# Shaping a nanobody against a STAS/SEC14 domain-containing protein

Our target is a STAS/SEC14 domain-containing protein from an Acidobacteriota bacterium, possibly just one domain of it. The site we are looking at combines helices and loops, with aromatic side chains and methionines alongside charged residues.

Here is the target: MPCDVMVNKGCLLVVKIAGKLAKSELEVSQKVAADVIQREGRARVLILAQTFDGWEEGGNWGELSFMMKYDSQIERIAIVGKEKWEDELLAFTGQGMRTGQVKYFPSARVSPARTWVLE

And here is the starting nanobody, our binder: QVQLVESGGGLVQAGGSLRLSCTASGRTSSILMVAWFRQAPGKERDRVSAIYIKDGYTWYHDSVKGRFTISRDNAKNTVYLQMNSLKPEDTAVYYCAAFVEIPGGRVPFYNYWGQGTQVTVSS

Backbone model:
Amino acid sequence: MPCDVMVNKGCLLVVKIAGKLAKSELEVSQKVAADVIQREGRARVLILAQTFDGWEEGGNWGELSFMMKYDSQIERIAIVGKEKWEDELLAFTGQGMRTGQVKYFPSARVSPARTWVLE
Amino acid sequence: QVQLVESGGGLVQAGGSLRLSCTASGRTSSILMVAWFRQAPGKERDRVSAIYIKDGYTWYHDSVKGRFTISRDNAKNTVYLQMNSLKPEDTAVYYCAAFVEIPGGRVPFYNYWGQGTQVTVSS
């Protein structure tokens, strides 16, 4: 299942991840995020992960140039998904290690997640 | 797996200096970024500084810019935090943490934390 990215209302990016996430799909979303940050100066990210099923093997996951360059401009990340993936998706997004806030919401809580990420 | 051990904490008078060390062992070639955090009693843990291992890019919280310097010695698997012009508000437990690539794991990245070292700055 592909990773889809939508730009809503200026600095908000909505990223849907379904099935197994590939590094190339992440890189597409990061390019969109970089474009938004260059125009708006900041970004807020809502990740819809209700049907997420893990990461594809392979890929250069250790390539961090996007995070290195843009970490301080990504103010909030909200993740909506199943409880089984909470710890892994928080680790993947760098919760506690990045400058911005990362928060996880249950699958049914999209509206609260959108509200929080835009505050 | 990665293990991190902090050292160099202690008691110092305001205006003084300390150098913290964070030594890594285990799968150290998979470390992508090392960061220093601090936590004072009753406060949230704050990121103080970070260094990206591959290209040496460094980041500093505004409250420490110009006073603290993060550096690395890759041969010793050690990251340093040189803390100068210390203030009583720098008093905290300082933790190092590593963002690590996990090839073949359930998740591509994992965070590893040291046990912390106390820094106390007296007025």
């Amino acid at each position: 299942m592909p990773c889809d990215v939508m730009v809503n209302k200026g600095c908000l990016l909505v990223v849907k991840i379904a099935g197994k996430l590939a590094k190339s799909e992440l890189e597409v979303s990061q390019k969109v995020a970089a474009d938004v940050i260059q125009r708006e100066g900041r970004a807020r990210v809502l990740i819809l992960a209700q049907t997420f099923d893990g990461w594809e093997e392979g890929g250069n996951w250790g390539e961090l140039s996007f995070m290195m360059k843009y970490d301080s401009q990504i103010e909030r990340i909200a993740i909506v998904g199943k409880e089984k993936w909470e710890d892994e998706l928080l680790a993947f997004t760098g919760q506690g290690m990045r400058t911005g806030q990362v928060k996880y919401f249950p699958s049914a809580r999209v509206s609260p997640a959108r509200t929080w990420v835009l505050e | 797996q990665v293990q991190l051990v902090e050292s160099g904490g202690g008691l110092v008078q305001a205006g003084g200096s300390l150098r913290l060390s964070c030594t890594a062992s285990g799968r150290t070639s998979s470390i992508l970024m090392v960061a220093w955090f601090r936590q004072a009693p009753g406060k949230e843990r704050d990121r103080v500084s970070a260094i990206y291992i591959k290209d040496g890019y460094t980041w500093y919280h505004d409250s420490v810019k110009g006073r603290f310097t993060i550096s690395r010695d890759n041969a010793k698997n050690t990251v340093y935090l040189q803390m100068n012009s210390l203030k009583p508000e720098d008093t905290a437990v300082y933790y190092c943490a590593a963002f690590v690539e996990i090839p073949g794991g359930r998740v591509p990245f994992y965070n590893y934390w040291g046990q912390g070292t106390q820094v106390t700055v007296s007025s």

Numbering runs sequentially along each chain, without an antibody scheme. All structures are models, and every effect on binding is a computed estimate that no experiment has tested. We compare each candidate with the parent sequence, meaning the best design up to that point.

## p.Asp55Val/p.Trp59Gln/p.Val107Ile/p.Pro108Leu

In the binder's CDR2, Asp55 lies against target Met68, and Trp59 against target Thr99. In CDR3, Val107 and Pro108 share target Trp55 and Phe92, also touching Glu88 and Trp61, respectively.

With these four mutations, predicted binding comes out much weaker than for the parent sequence. The model finds no reliable placement. Losing proline's rigidity may unsettle CDR3, but we cannot single out any mutation.

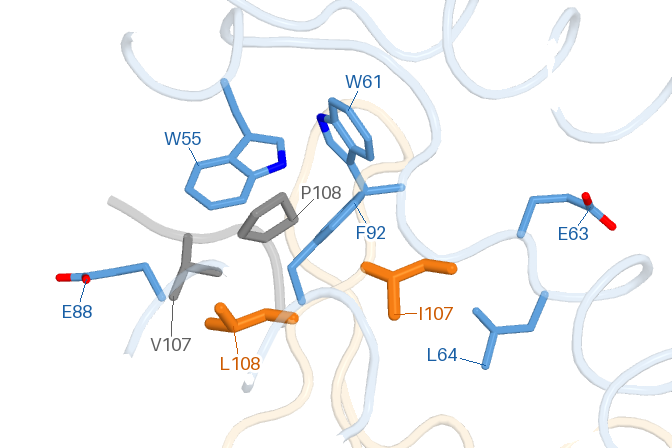
Here p.Val107Ile/p.Pro108Leu is overlaid on the parent's pose near target Trp55, Trp61 and Phe92, with old side chains gray, new ones orange and target residues blue. Dashes in these pictures mark polar contacts in a single prediction; the text follows the consensus of the predictions, so the two can differ.

## p.Trp59His

Now take binder Trp59 alone, in CDR2 beside target Thr99.

Histidine here yields a binder predicted to grip the target more firmly than the parent sequence does, so we carry it forward. The smaller, more polar ring only grazes target Ser72 and Thr99, and those contacts do not explain the gain.

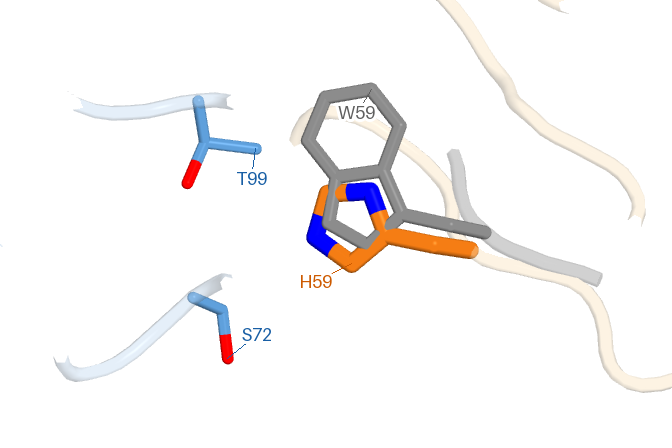
We see p.Trp59His with target Ser72 and Thr99.

## p.Ala97Val/p.Phe99Tyr/p.Val107Tyr/p.Phe109Ile

These mutations all sit in CDR3. Binder Ala97 touches target Met97, and binder Phe99 spans Leu64 and Met97. Val107 meets target Trp55, Glu88 and Phe92, while Phe109 meets Trp61, Leu64 and Phe92.

With this set, the candidate likely ranks far below the parent sequence as a binder. No dependable pose emerges. Enlarging three side chains while removing a ring from the fourth may spoil the loop's fit.

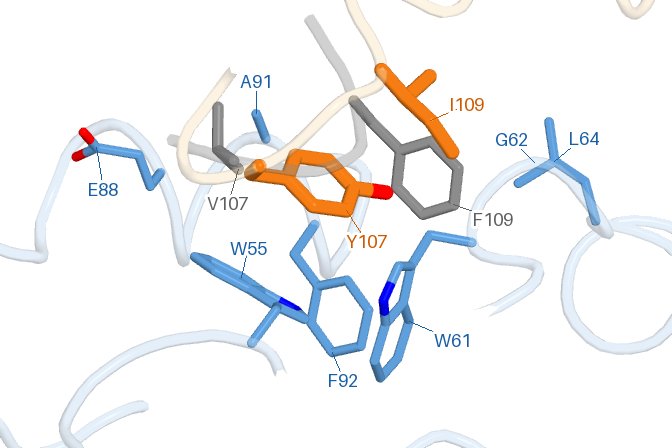
This view shows p.Val107Tyr/p.Phe109Ile with target Trp55, Trp61, Leu64 and Phe92.

## p.Met33Val/p.Tyr52Met/p.Ala98Met/p.Glu101Ile

Binder Met33, in CDR1, contacts target Met97, which Ala98 in CDR3 just brushes. Tyr52, in CDR2, covers target Leu64 and Met68, and Glu101, in CDR3, hydrogen-bonds to the backbone of target Gly62.

Given these mutations, the candidate is expected to fall far short of the parent sequence in binding. Its position on the target is uncertain. Isoleucine cannot make glutamate's hydrogen bond, but that is only one possible cause.

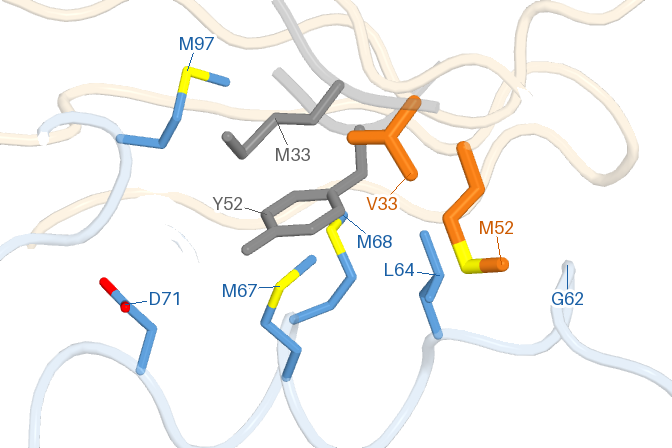
Here is p.Met33Val/p.Tyr52Met near target Leu64, Met68 and Met97.

## p.Leu32Gln/p.Tyr57Ile/p.Glu101His/p.Phe109Ile

Binder Leu32, in CDR1, rests on target Gly62 and Leu64, and Tyr57, in CDR2, on Met68. Glu101 and Phe109 hold the CDR3 contacts we just saw.

We modify all four, and predicted affinity falls sharply. The binder shifts: Gln32 loses target Leu64, Ile57 loses Met68 and Ile109 loses Phe92, while His101 leans on Trp61 in place of the Gly62 bond. Binder Met33 and Arg47 find new contacts, apparently too little to replace the lost hydrophobic cover.

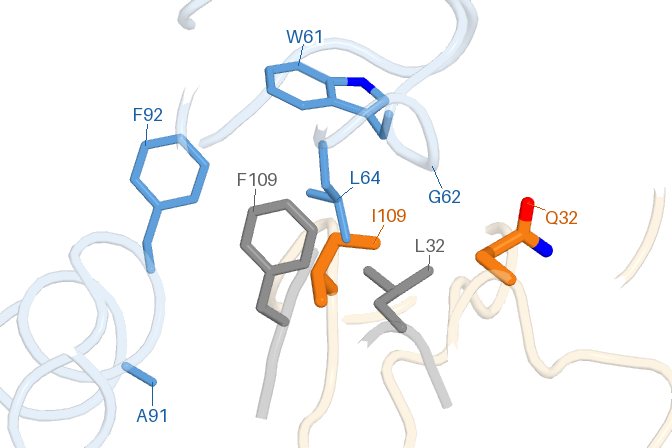
We see p.Leu32Gln/p.Phe109Ile with target Trp61, Gly62, Leu64 and Phe92.

## p.Tyr57Trp

Binder Tyr57 lays its CDR2 ring against target Met68.

Should it become tryptophan, recognition of the target is predicted to deteriorate badly. The model no longer settles on a pose. Aromatic rings generally suit methionine, so perhaps this larger one simply does not fit.

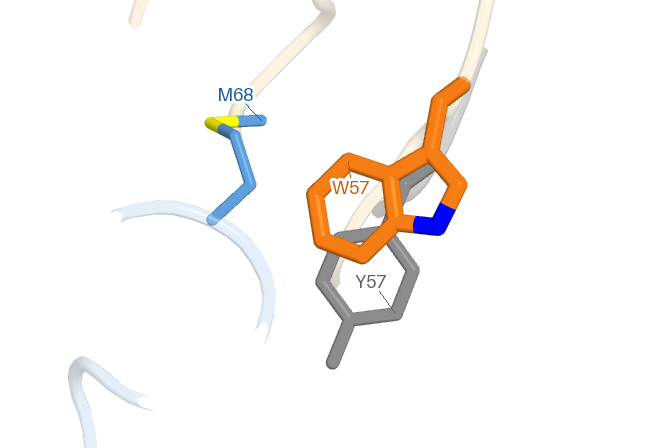
Here is p.Tyr57Trp beside target Met68.

## p.Phe109Tyr

Binder Phe109, in CDR3, sits among target Trp61, Leu64 and Phe92.

With tyrosine, modelled binding comes out stronger than for the parent sequence, and we keep it. The ring retains those neighbors and adds a hydrogen bond to the Trp61 backbone. The likely benefit is a polar anchor that costs no packing.

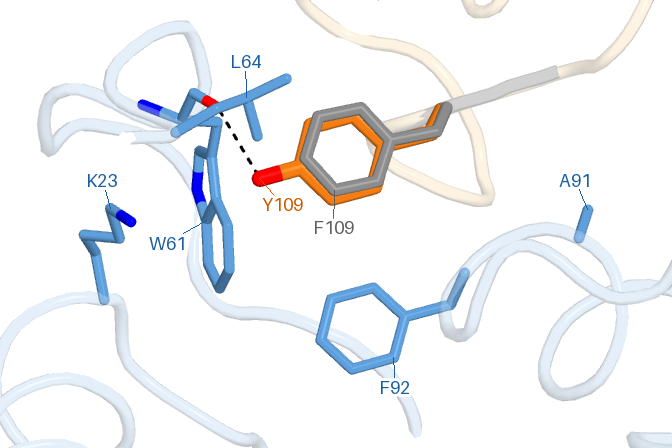
This view shows p.Phe109Tyr with target Trp61, Leu64 and Phe92.

## p.Lys54Pro

Binder Lys54, in CDR2, has no lasting contact with the target.

Proline yields a binder predicted to grip less firmly than the parent sequence. It makes no contact either, but nearby Tyr52 loses target Leu64. Proline restricts the backbone, so it may act indirectly through loop shape.

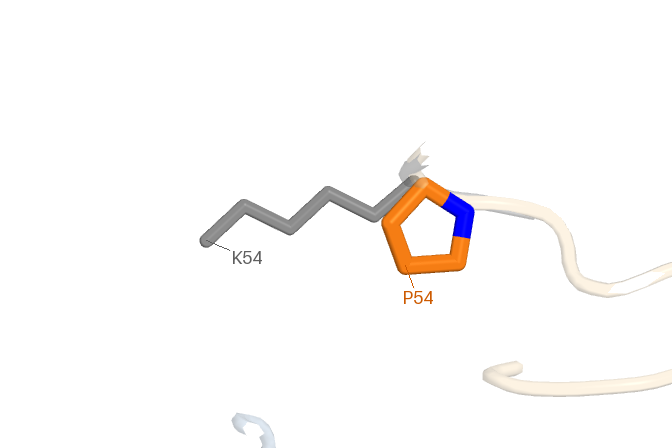
We see p.Lys54Pro, with no target residue close enough to draw.

## p.Phe99Ile

Binder Phe99, in CDR3, bridges target Leu64 and Met97.

With isoleucine, the candidate likely ranks alongside the parent sequence, which we retain. Ile99 keeps both contacts and adds target Met67. Elsewhere, binder Tyr109 switches its backbone partner from Trp61 to Phe92, and Asn111 loses its bond to target Gln95. These exchanges may cancel, and a ring seems unnecessary here.

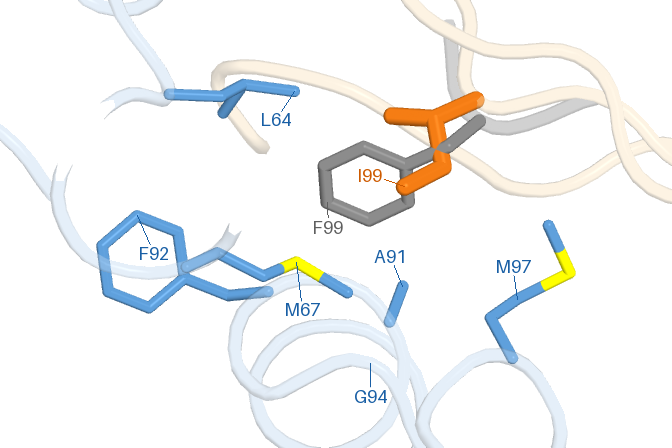
Here is p.Phe99Ile among target Leu64, Met67 and Met97.

## p.Tyr110Arg

Binder Tyr110, in CDR3, only skims target Ala91.

Given arginine, the candidate is expected to surpass the parent sequence in binding, and it becomes our new parent. Arg110 has no steady partner in this model, so direct contacts do not explain the result. Its positive charge may suit nearby target Asp87 and Glu88.

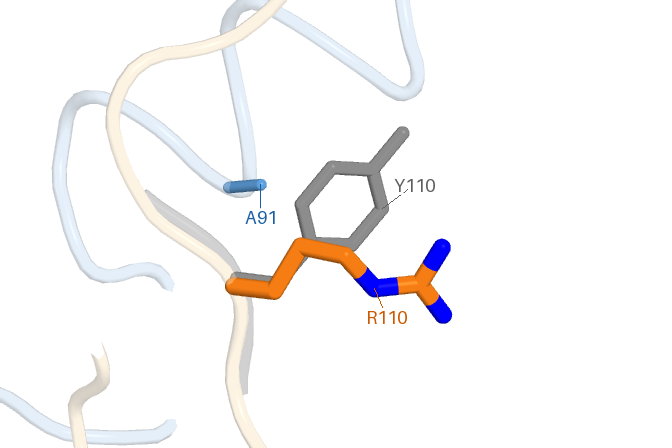
This view shows p.Tyr110Arg near target Ala91.

## p.Tyr57Ser

We return to binder Tyr57 and its contact with target Met68.

We substitute serine, and predicted affinity falls. Ser57 hardly reaches the methionine. Taken with the tryptophan result, this suggests that tyrosine offers enough surface without excess bulk.

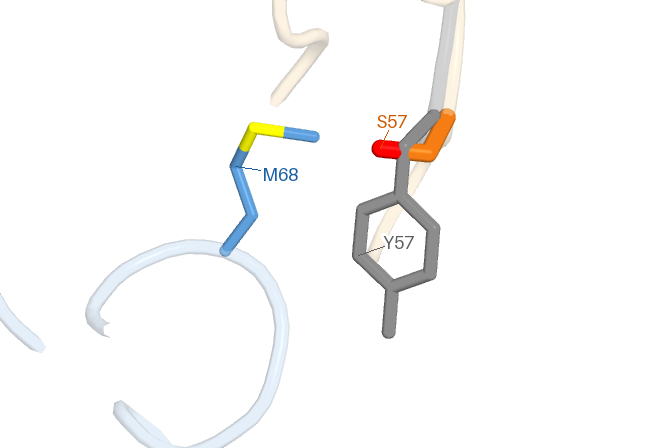
We see p.Tyr57Ser beside target Met68.

## p.Ala50Trp/p.Lys54Pro/p.His59Trp/p.Phe99Ile

In the binder's CDR2, Ala50 and Lys54 make no regular target contact, and His59 grazes target Thr99. In CDR3, Phe99 spans target Leu64 and Met97.

Should all four change, recognition is predicted to improve, and all four go forward. Trp50 reaches target Met68 and Asp71, Ile99 keeps its predecessor's contacts, and Pro54 and Trp59 have no steady partners. Binder Tyr52 gains a hydrogen bond to the Gly62 backbone and Arg47 one to target Thr99, while Asp55 leaves Met68.

Filling empty space with Trp50 is a tempting explanation, since earlier comparisons favored none of the other three changes. But it is never tested alone, and the mutations may depend on each other.

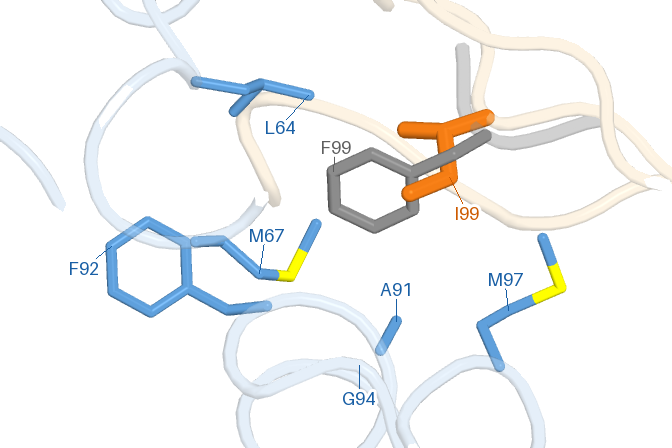
Here is p.Phe99Ile in this candidate, with target Leu64, Met67 and Met97.

## p.Arg110Ile

In the current parent's model, binder Arg110 forms a salt bridge from CDR3 to target Glu88.

With isoleucine, computed binding comes out weaker than for the parent sequence. Ile110 finds no stable contact, and binder Asn111 loses its bond to target Gln95. Arginine now outperforms both tyrosine and isoleucine, which supports a role for charge.

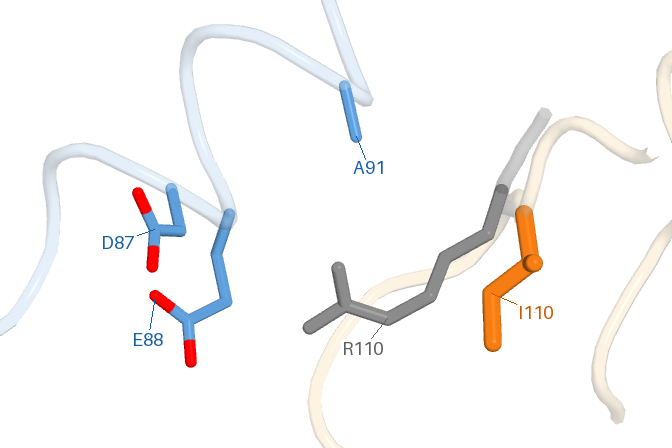
This view shows p.Arg110Ile near target Asp87, Glu88 and Ala91.

## p.Tyr52Phe

Binder Tyr52, in CDR2, now hydrogen-bonds to the backbone at target Gly62 and Leu64 and lies against Leu64, Ser65 and Met68.

Phenylalanine yields a binder predicted to grip less firmly than the parent sequence. The ring still covers Leu64 and Met68, but the hydrogen bonds and the Ser65 contact disappear. The hydroxyl is probably what we are missing.

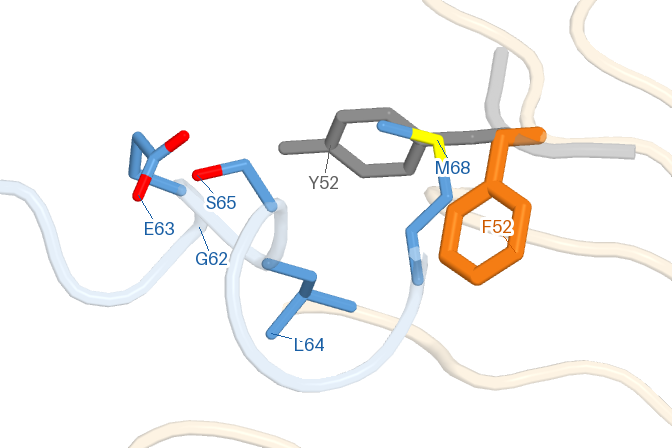
We see p.Tyr52Phe with target Gly62, Leu64, Ser65 and Met68.

## p.Asn111Arg

Binder Asn111, in CDR3, hydrogen-bonds to the backbone of target Gln95 and touches Met97.

With arginine, the candidate likely ranks far below the parent sequence as a binder. Arg111 keeps those contacts, adding target Ala91 and the Gln95 side chain. However, binder Arg110 loses its salt bridge, Ala97 loses target Met97, and Tyr109 swaps its Phe92 bond for one to Trp61. The longer side chain may gain its contacts by disturbing the rest of the loop.

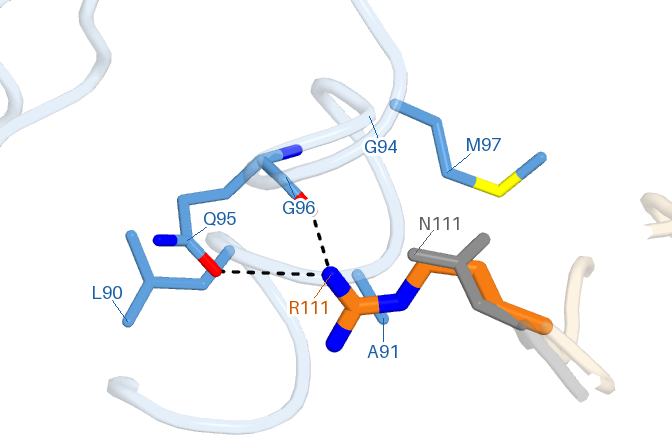
Here is p.Asn111Arg among target Ala91, Gln95 and Met97.

## p.Tyr52Thr

Back to binder Tyr52, with its ring across target Leu64, Ser65 and Met68 and its bonds to the target backbone.

Given threonine, the candidate is expected to fall short of the parent sequence in binding. Only the Met68 contact survives. Threonine has a hydroxyl but presumably lacks the reach, so this position seems to need the hydroxyl and the ring together.

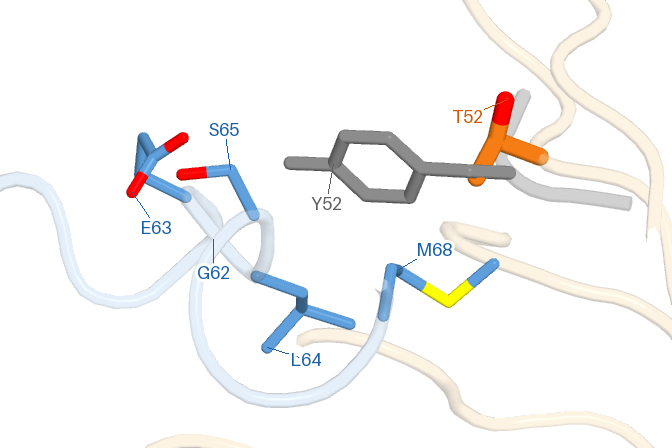
This view shows p.Tyr52Thr with target Gly62, Leu64 and Met68.

## p.Ala35Ile

Binder Ala35, in CDR1, lies at the edge of contact with target Met97.

We introduce isoleucine, and predicted affinity falls. Ile35 still only brushes that methionine. Meanwhile, binder Met33 trades target Met97 for Met67, Trp50 loses Asp71, and Tyr52 loses its Leu64 hydrogen bond. The added bulk probably displaces its own neighbors.

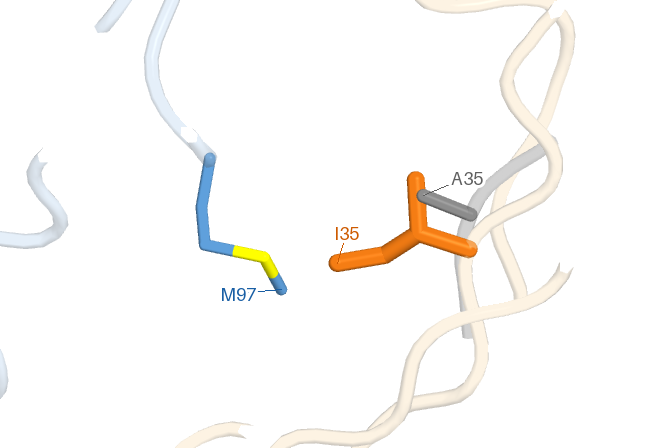
We see p.Ala35Ile beside target Met97.

## What this target wants from a binder

Our best design carries p.Ala50Trp/p.Lys54Pro/p.Phe99Ile/p.Phe109Tyr/p.Tyr110Arg, with position 59 back at its original tryptophan. It is predicted to bind far better than the starting nanobody, and its modelled interface is confident.

Here is its sequence: QVQLVESGGGLVQAGGSLRLSCTASGRTSSILMVAWFRQAPGKERDRVSWIYIPDGYTWYHDSVKGRFTISRDNAKNTVYLQMNSLKPEDTAVYYCAAIVEIPGGRVPYRNYWGQGTQVTVSS

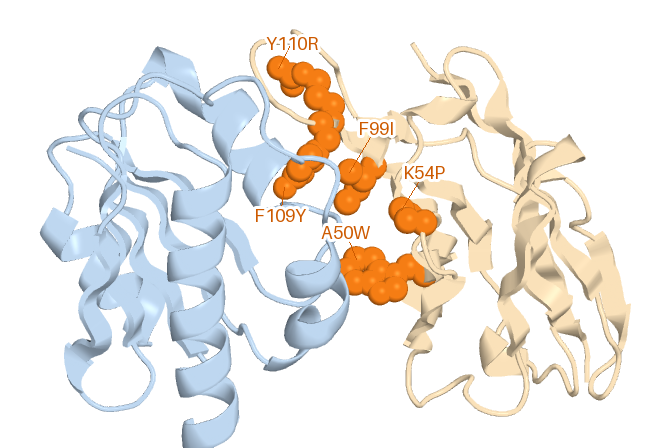
The whole final complex shows the target in pale blue, the binder in pale orange and side chains that differ from the start as orange spheres.

The predictions favor hydrophobic cover over target Leu64, Met68, Phe92 and Met97. On the binder, that means tyrosine at 57, phenylalanine or isoleucine at 99 and, less certainly, tryptophan at 50. At 52 and 109, they favor tyrosine, whose ring packs while its hydroxyl can reach the target backbone.

Around that core, they favor arginine at binder position 110, joining Arg106 at target Glu88. The best model also keeps framework Arg47 paired with target Asp71, and Val107 and Pro108 against target Trp55, though none of these is tested alone.

The predictions disfavor extra bulk at binder positions 35, 57 and 111, where alanine, tyrosine and asparagine fare better, and they disfavor trimming the tyrosines at 52 and 57. Replacing several established contacts at once also fares poorly. Above all, they favor side chains that add an interaction while leaving the main neighboring contacts in place.